# Side-chain replacements in a nanobody designed against FliS

The target was FliS, a bacterial flagellar secretion chaperone. Every structure and outcome described here came from computational prediction and assessment of the interface, not from measurement.

Target sequence: MYRKNIKAYTTQNLQSELAVADPYRVIQLLMQGCLERLAQTRGAIERRDFEGKSQSVSKTMAIINGLQDSLDLSYGKVPEDLFALYDYMKVRMMDASRDMDIAAIDEVMTLMLTVKSGWDAIPVEERDKAIAQQKAGRTE

Starting nanobody: EVQLVESGGGLVQPGRSLTLSCAASGFPFRKYAMGWYRQAPGKQRELVAAIVSEAITYADSVKGRFTISRDNAKNSIYLQMNSLRPEDTALYYCAALDLKRIRSYWGQGTQVTVSS

Predicted complex (target, then binder):
């Protein structure tokens, strides 16, 4: 926890500065929105609210598609692996919807939390580059 | 060259509605995420709504009142603003979002004033 996680902890402390990068913030909000839709789907399944389930599943699928579409696969294996993970999550959402399977929803929530944790840990160098470009646009 | 031109702003009474429009050119419109941002006097610019492919996200303060939409045939996005409040008063910006390179492009803005 302590020494091995100092790097992750330091990255977490820089998240407030990353919030000023407008495109980065949009992806963060999509991931958070996905978790909210997943919770709604879970609740709709529990209540047997079929209309609410259909709506929340559709919104969840749209968000995952948007996150997939934001990947630049030319950067190699990492974005290719994320693309495949998003495909898997979509398959599991369809399984959950068809079978009223709460465990499948919980699996997708866990996977999305894992992806979001990685997104929140984007290296400081990439964030600083975005901020420097923003300041140059304001005539610094 | 990316060009974004907002229109539809104005002065309205609380509880009324406005529709903002943004015409885009100079980039492959269908491949970009698009968004609306606003900046009130003395405040930081904030995200109001964004469309990423078919996914839509809203700021909490506008959920249920504002609707963003996209027309790829007209290279345009819209913001339908219902139940307007004085705190919605701001300069509203259209943005084209390059989510892959973490870069954004902005219009000039259109003023929305909700008098109370």

Numbering is sequential along each chain and follows no antibody scheme.

The starting nanobody lay across a largely helical surface. From CDR2, Val52 packed against FliS Leu30 and Gly66, Ser53 hydrogen-bonded to FliS Asp69, Ala55 met FliS Ile63, and Thr57 rested on FliS Leu29 and Leu30. From CDR3, Leu99 and Ile102 gathered around FliS Pro23, while Lys100 reached FliS Ser70 through Asp72. The framework also took part, with Tyr37, Arg45 and Trp106 meeting FliS Asp22.

## Round 1: p.Pro28Thr + p.Val52Ile

Given p.Pro28Thr + p.Val52Ile, binding was predicted to be weaker than at the start. Binder Pro28, in CDR1, had made no consistent contact, whereas Val52 had sat against FliS Leu30 and Gly66. The variant could not be placed reliably, and this round alone could not separate the replacements. Neither was kept.

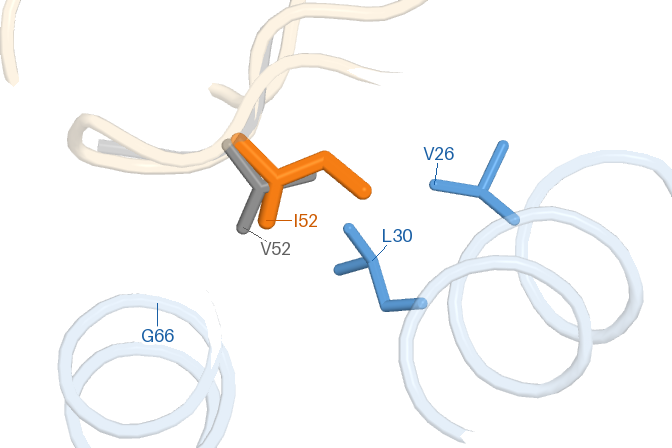
The p.Val52Ile replacement laid onto the earlier pose, with the old side chain gray, the new one orange and FliS Val26, Leu30 and Gly66 blue. Here and below, any dashes link polar atoms that lie close in one sampled model; only those that persist from model to model count as bonds in the text.

## Round 2: p.Leu99Phe + p.Ile102Met

Against FliS, p.Leu99Phe + p.Ile102Met made for a better predicted binder, and both were carried forward. In CDR3, Phe99 retained leucine's contacts with FliS Pro23, Ile27 and Ser70 and added Val26. Binder Met102 still met FliS Pro23 and Tyr24, but its longer, flexible chain also reached Trp119. Nearby, binder Leu97 gained FliS Val26, while Lys100 lost FliS Ser70 and Leu71. Broader hydrophobic packing may have helped, though neither replacement could be credited alone.

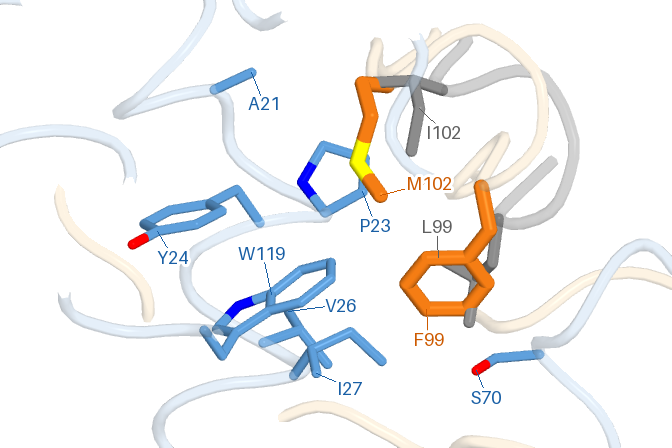
The p.Leu99Phe + p.Ile102Met replacements beside FliS Pro23, Tyr24, Val26, Ile27, Ser70 and Trp119.

## Round 3: p.Ala55Thr

Placing p.Ala55Thr on the binder brought predicted binding down against the best design so far, so alanine stayed. This CDR2 residue had touched FliS Ile63, and threonine added Ala62. However, the pose shifted and binder Thr57 lost FliS Leu30, suggesting that the branched side chain fitted only at its neighbour's expense.

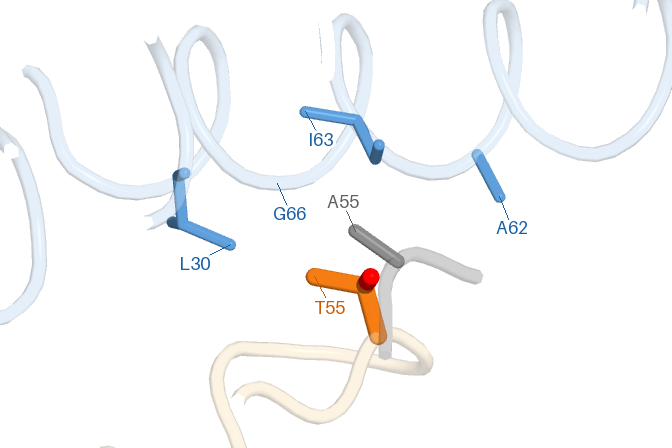
The p.Ala55Thr replacement near FliS Leu30, Ala62 and Ile63.

## Round 4: p.Glu54Tyr

Under p.Glu54Tyr, interaction with FliS was predicted to be disfavoured, and glutamate was retained. In CDR2, Glu54 had leaned on FliS Ala62, whereas tyrosine found no lasting partner. The nanobody moved, again separating its Thr57 from FliS Leu30. The rigid ring apparently could not settle where the flexible glutamate had.

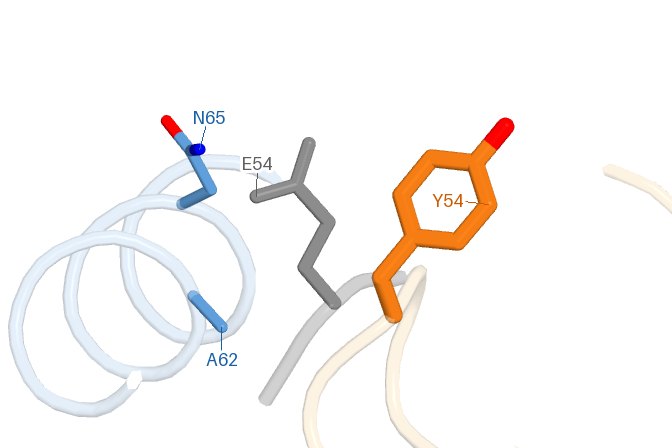
The p.Glu54Tyr replacement with FliS Ala62 and Asn65.

## Round 5: p.Leu97Arg

Given p.Leu97Arg, expected binding was greatly diminished, and the replacement was dropped. Leu97 of CDR3 had covered FliS Pro23 and Val26; with arginine, no dependable pose emerged. A likely reason was the cost of pressing a long, charged side chain onto a nonpolar patch.

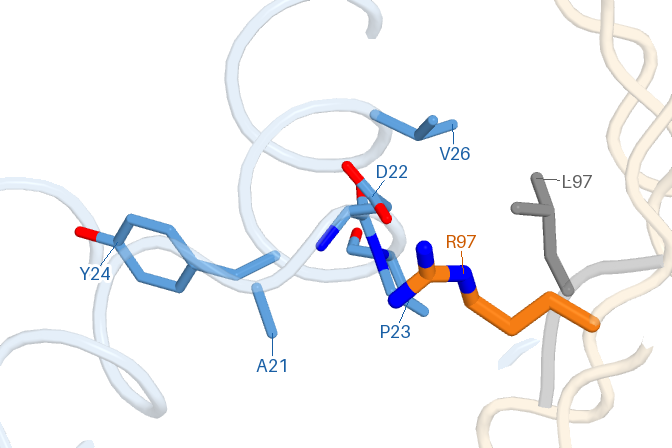
The p.Leu97Arg replacement laid onto the earlier pose, near FliS Asp22, Pro23 and Val26.

## Round 6: p.Phe99Ile

Against FliS, p.Phe99Ile gave a better modelled binder, which became the best design so far. Isoleucine held FliS Pro23, Ile27 and Ser70 but gave up the ring's contact with Val26. Binder Leu97 also lost FliS Val26, while Lys100 recovered FliS Leu71. The compact side chain may have let CDR3 seat more comfortably, even though it touched less of the target itself.

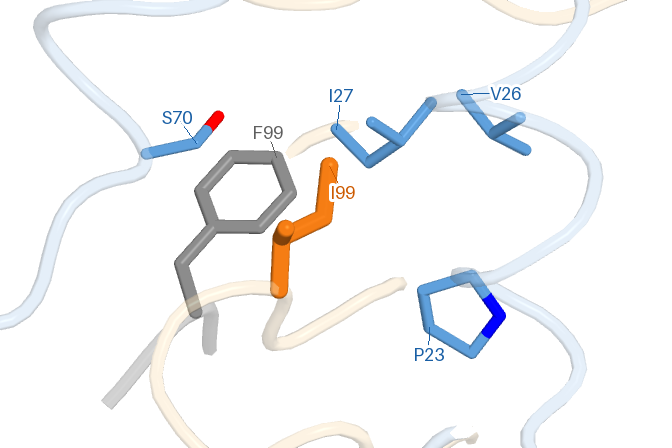
The p.Phe99Ile replacement among FliS Pro23, Val26, Ile27 and Ser70.

## Round 7: p.Thr57Met + p.Ser104Leu

With p.Thr57Met + p.Ser104Leu on the binder, computed binding fell far below the best design so far, and neither was kept. Methionine met FliS Leu29 and Leu30, as threonine had. In CDR3, Leu104 exchanged serine's contact with FliS Asp22 for packing against Ala21 and a backbone hydrogen bond to Gln134.

The pose moved as well. Binder Tyr37 lost its packing and hydrogen bond with FliS Asp22 and met Ala21 instead, Leu47 left FliS Val26, and Ser53 gained packing against FliS Asp69. The disturbance around FliS Asp22 may have been costly, but could not be assigned to either replacement.

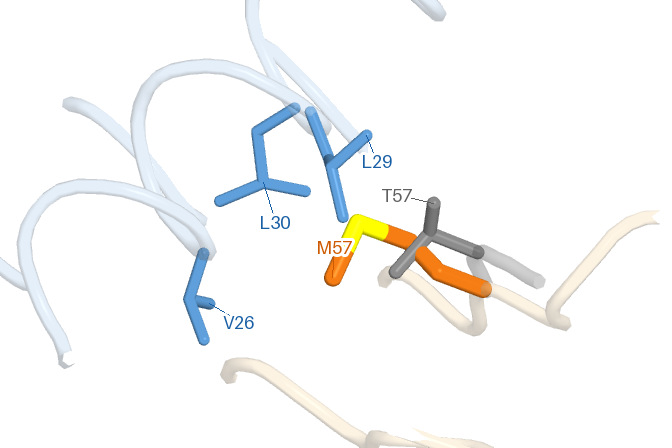
The p.Thr57Met replacement beside FliS Val26, Leu29 and Leu30.

## Round 8: p.Tyr58Phe + p.Arg103Lys

Under p.Tyr58Phe + p.Arg103Lys, the predicted interaction was essentially unaffected, and the pair was not adopted. Before and after, CDR2 position 58 only grazed FliS Leu29, and CDR3 position 103 only brushed FliS Pro23. Conservative changes at such marginal contacts presumably had little to alter.

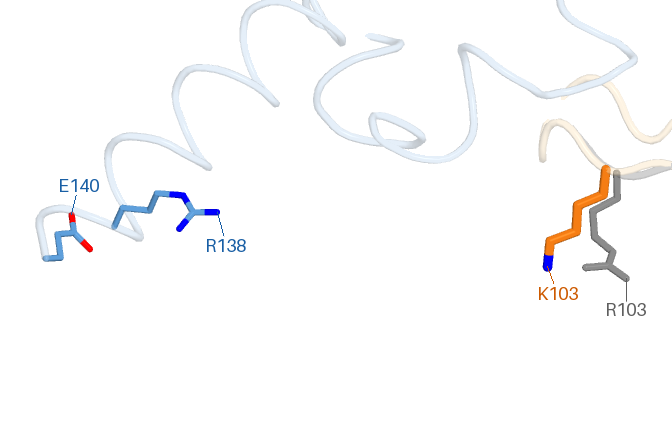
The p.Arg103Lys replacement with FliS Arg138 and Glu140.

## Round 9: p.Thr57Ala

Given p.Thr57Ala, binding was expected to be about the same, so threonine stayed. Despite a shift in pose, alanine still contacted FliS Leu29 and Leu30. This suggested that threonine's hydroxyl and methyl groups offered little net benefit on that hydrophobic surface.

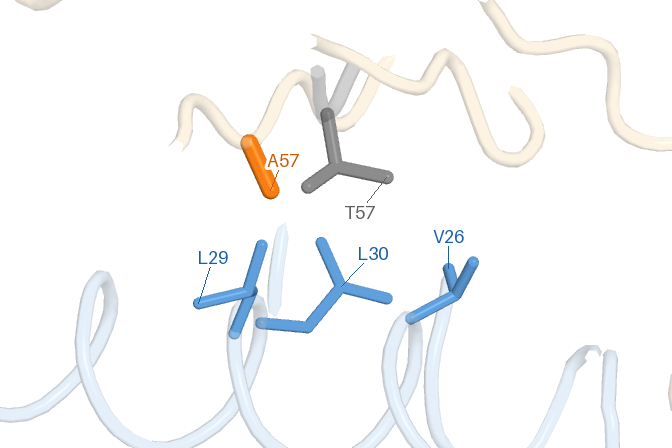
The p.Thr57Ala replacement near FliS Val26, Leu29 and Leu30.

## Round 10: p.Val52Met

Against FliS, p.Val52Met made for a far worse predicted binder and was discarded. Methionine kept valine's contacts with FliS Leu30 and Gly66, but binder Ser53 lost its hydrogen bond to FliS Asp69, and Lys100 lost FliS Leu71. Glycine lets a partner approach a helix closely, so a longer side chain here may have propped the surfaces apart.

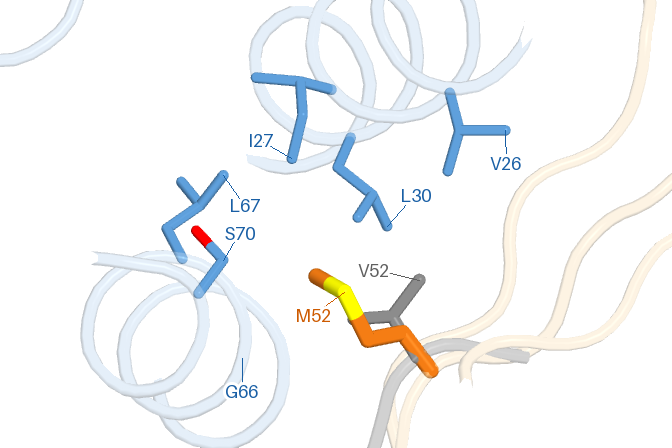
The p.Val52Met replacement among FliS Ile27, Leu30, Gly66 and Ser70.

## Round 11: p.Ser53Asn + p.Ala55Trp

Putting p.Ser53Asn + p.Ala55Trp on the binder sent predicted binding far below the best design so far, and both were dropped. Serine had bonded to FliS Asp69 and alanine had rested on FliS Ile63, but the variant's placement was too uncertain to assign contacts. A disrupted hydrogen bond, crowding by the indole, or both could have been responsible.

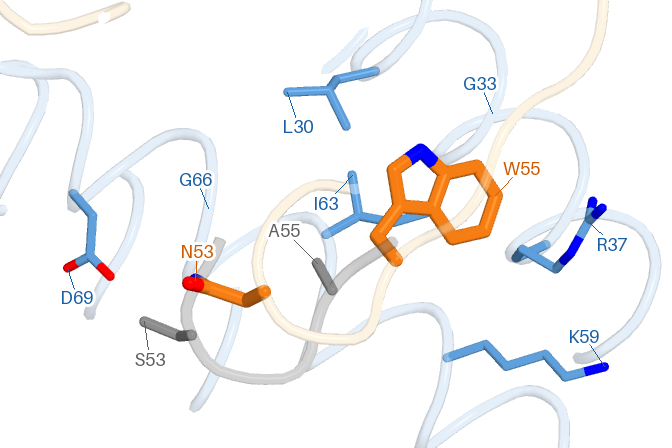
The p.Ser53Asn + p.Ala55Trp replacements with FliS Leu30, Ile63, Gly66 and Asp69.

## Round 12: p.Thr57Leu

Under p.Thr57Leu, interaction with FliS was predicted to be favoured, and leucine was carried forward. Its partners remained FliS Leu29 and Leu30, which a larger, wholly nonpolar side chain probably matched better than threonine had. Binder Ser53 also gained packing against FliS Asp69. The improvement came despite binder Tyr37 losing its hydrogen bond to the FliS Asp22 backbone, and binder Leu47 and Ala50 leaving FliS Val26.

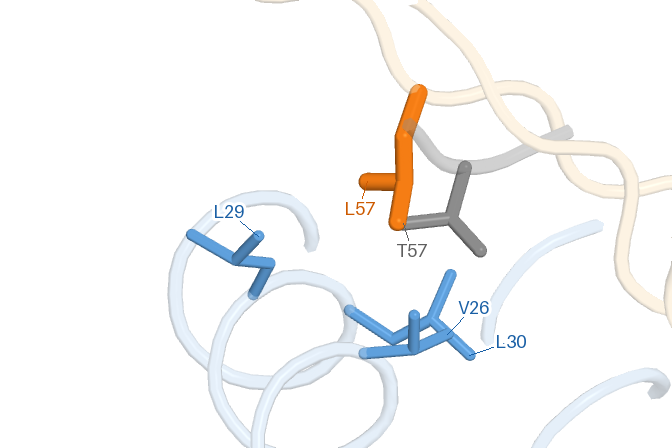
The p.Thr57Leu replacement beside FliS Val26, Leu29 and Leu30.

## Round 13: p.Leu57Pro

Given p.Leu57Pro, modelled binding was sharply diminished, so leucine remained. Proline still touched FliS Leu29 and Leu30, and binder Leu47 gained FliS Val26 and Leu29. However, binder Ser53 lost its packing against FliS Asp69, Met102 lost FliS Trp119, and binder Asp60 approached the similarly charged FliS Glu36. Proline's constrained backbone may have distorted CDR2, with effects across the interface.

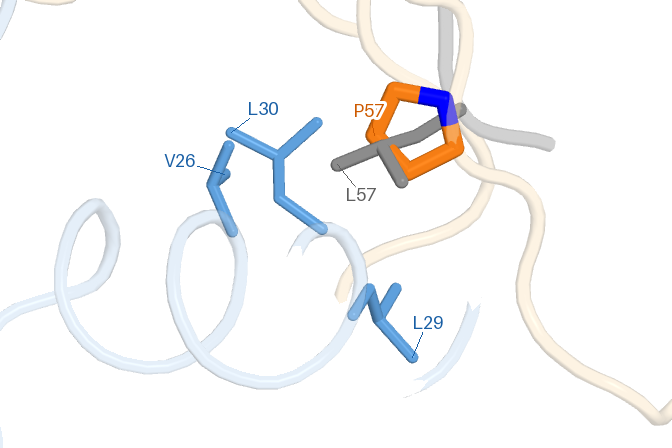
The p.Leu57Pro replacement with FliS Val26, Leu29 and Leu30.

## Round 14: p.Ala55Tyr + p.Arg101Phe

Against FliS, p.Ala55Tyr + p.Arg101Phe produced a much poorer predicted binder, and neither was retained. Binder Ala55 had contacted FliS Ile63, and Arg101 of CDR3 had made a backbone hydrogen bond to FliS Gln134. The variant had no trustworthy pose. Crowding at position 55 would agree with rounds 3 and 11, although the pairing left the cause open.

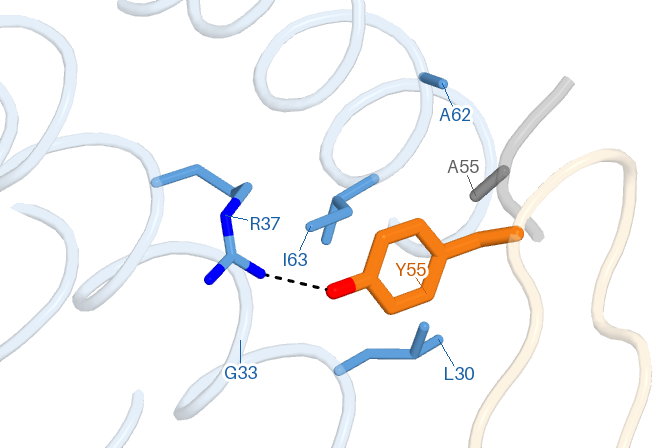
The p.Ala55Tyr replacement near FliS Leu30, Arg37, Ala62 and Ile63.

## Round 15: p.Ala33Gly

With p.Ala33Gly on the binder, computed binding stayed roughly level with the best design so far, which kept alanine. Neither residue at this CDR1 position engaged FliS consistently. Binder Glu54 gained a hydrogen bond to FliS Asn65, without evident benefit.

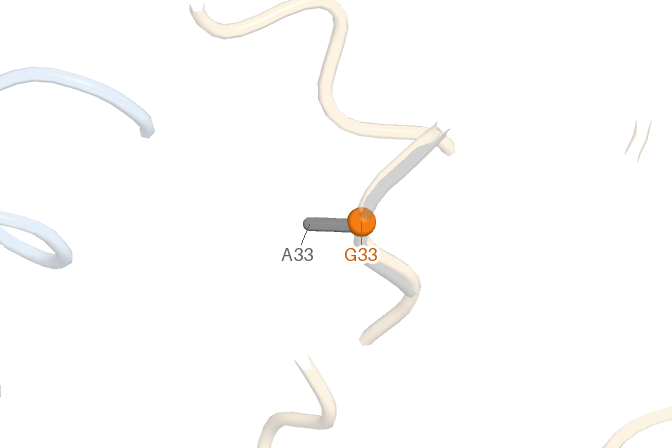
The p.Ala33Gly replacement, with no FliS residue close enough to draw.

## Round 16: p.Val52Glu

Under p.Val52Glu, the modelled interaction was strongly disfavoured, and valine stayed. Valine had fitted against FliS Leu30 and Gly66, whereas the glutamate variant could not be positioned with confidence. Burying a carboxylate there would probably have stripped away its water without supplying a compensating partner.

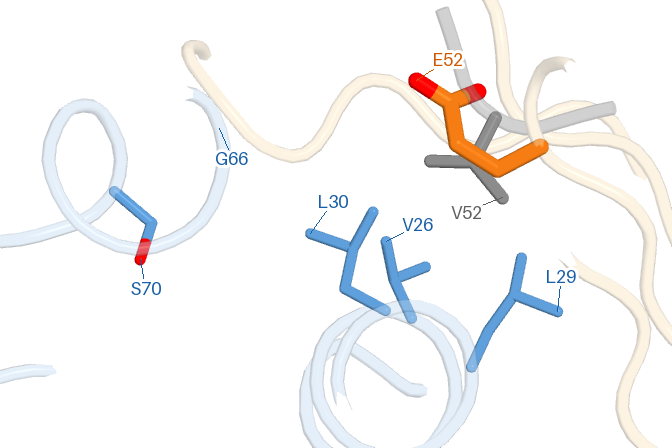
The p.Val52Glu replacement among FliS Val26, Leu30, Gly66 and Ser70.

## Round 17: p.Arg101Gly

Given p.Arg101Gly, expected binding was practically unaltered, and the replacement was not taken forward. Arginine's backbone hydrogen bond to FliS Gln134 disappeared, and glycine made no stable contact. Meanwhile, binder Glu54 gained packing and a hydrogen bond with FliS Asn65. Either the lost bond mattered little or these gains offset it.

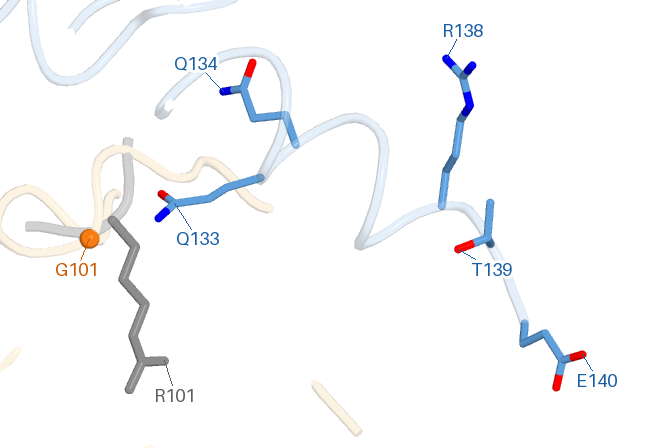
The p.Arg101Gly replacement near FliS Gln134, Thr139 and Glu140.

## Round 18: p.Val52Ile

Against FliS, p.Val52Ile alone made for a worse predicted binder and was not kept. Isoleucine preserved valine's contacts with FliS Leu30 and Gly66 and added Val26, so the contacts did not explain the decline. Together with the methionine result, it suggested a site with little room beyond valine.

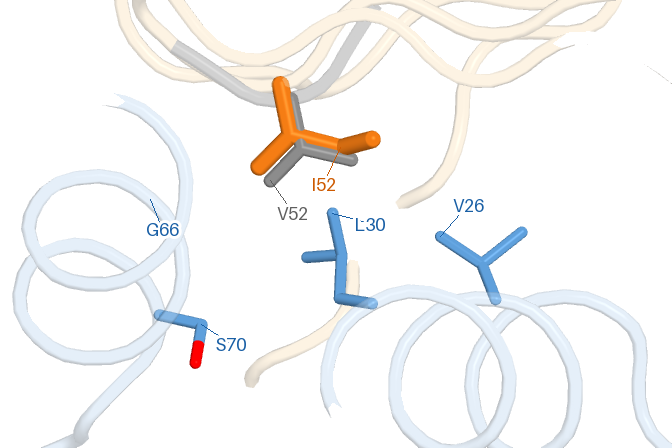
The p.Val52Ile replacement beside FliS Val26, Leu30, Gly66 and Ser70.

## The final design

The best design overall came from round 12 and carried p.Thr57Leu + p.Leu99Ile + p.Ile102Met relative to the start. It was predicted to bind far better than the starting nanobody, through a confidently modelled interface.

Final nanobody: EVQLVESGGGLVQPGRSLTLSCAASGFPFRKYAMGWYRQAPGKQRELVAAIVSEAILYADSVKGRFTISRDNAKNSIYLQMNSLRPEDTALYYCAALDIKRMRSYWGQGTQVTVSS

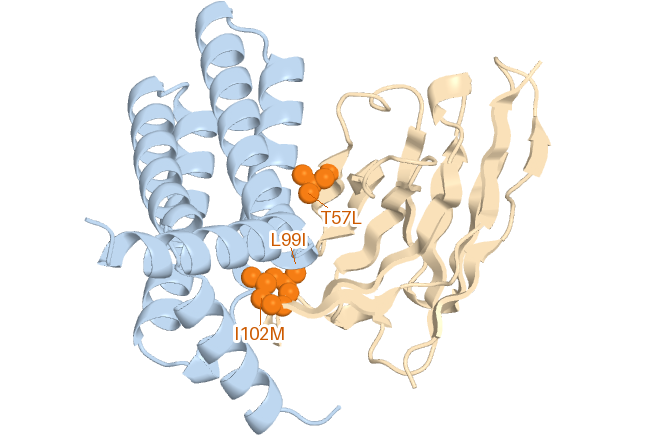
The whole final complex, with FliS pale blue, the nanobody pale orange and side chains that differ from the start as orange spheres.

## What FliS wants from a binder

The predictions favoured hydrophobic side chains sized to their sites. In CDR2, that meant valine at 52 against FliS Leu30 and Gly66, alanine at 55 against FliS Ile63, and leucine at 57 over FliS Leu29 and Leu30. In CDR3, isoleucine was preferred to phenylalanine at 99, against FliS Pro23, Ile27 and Ser70. Methionine at 102 reached FliS Pro23, Tyr24 and Trp119, though it was never tested alone.

Around this core, binder Ser53 bonded to FliS Asp69, Lys100 lay along FliS Ser70 through Asp72, and framework Tyr37 and Trp106 met FliS Asp22. Binder positions 33, 58 and 103 tolerated small changes, and 101 tolerated glycine.

The predictions argued against extra bulk or charge at binder position 52, tyrosine at 54, proline at 57, arginine at 97 and probably residues larger than alanine at 55. They tended to favour a side chain that left its neighbours well seated over one that merely reached more of FliS.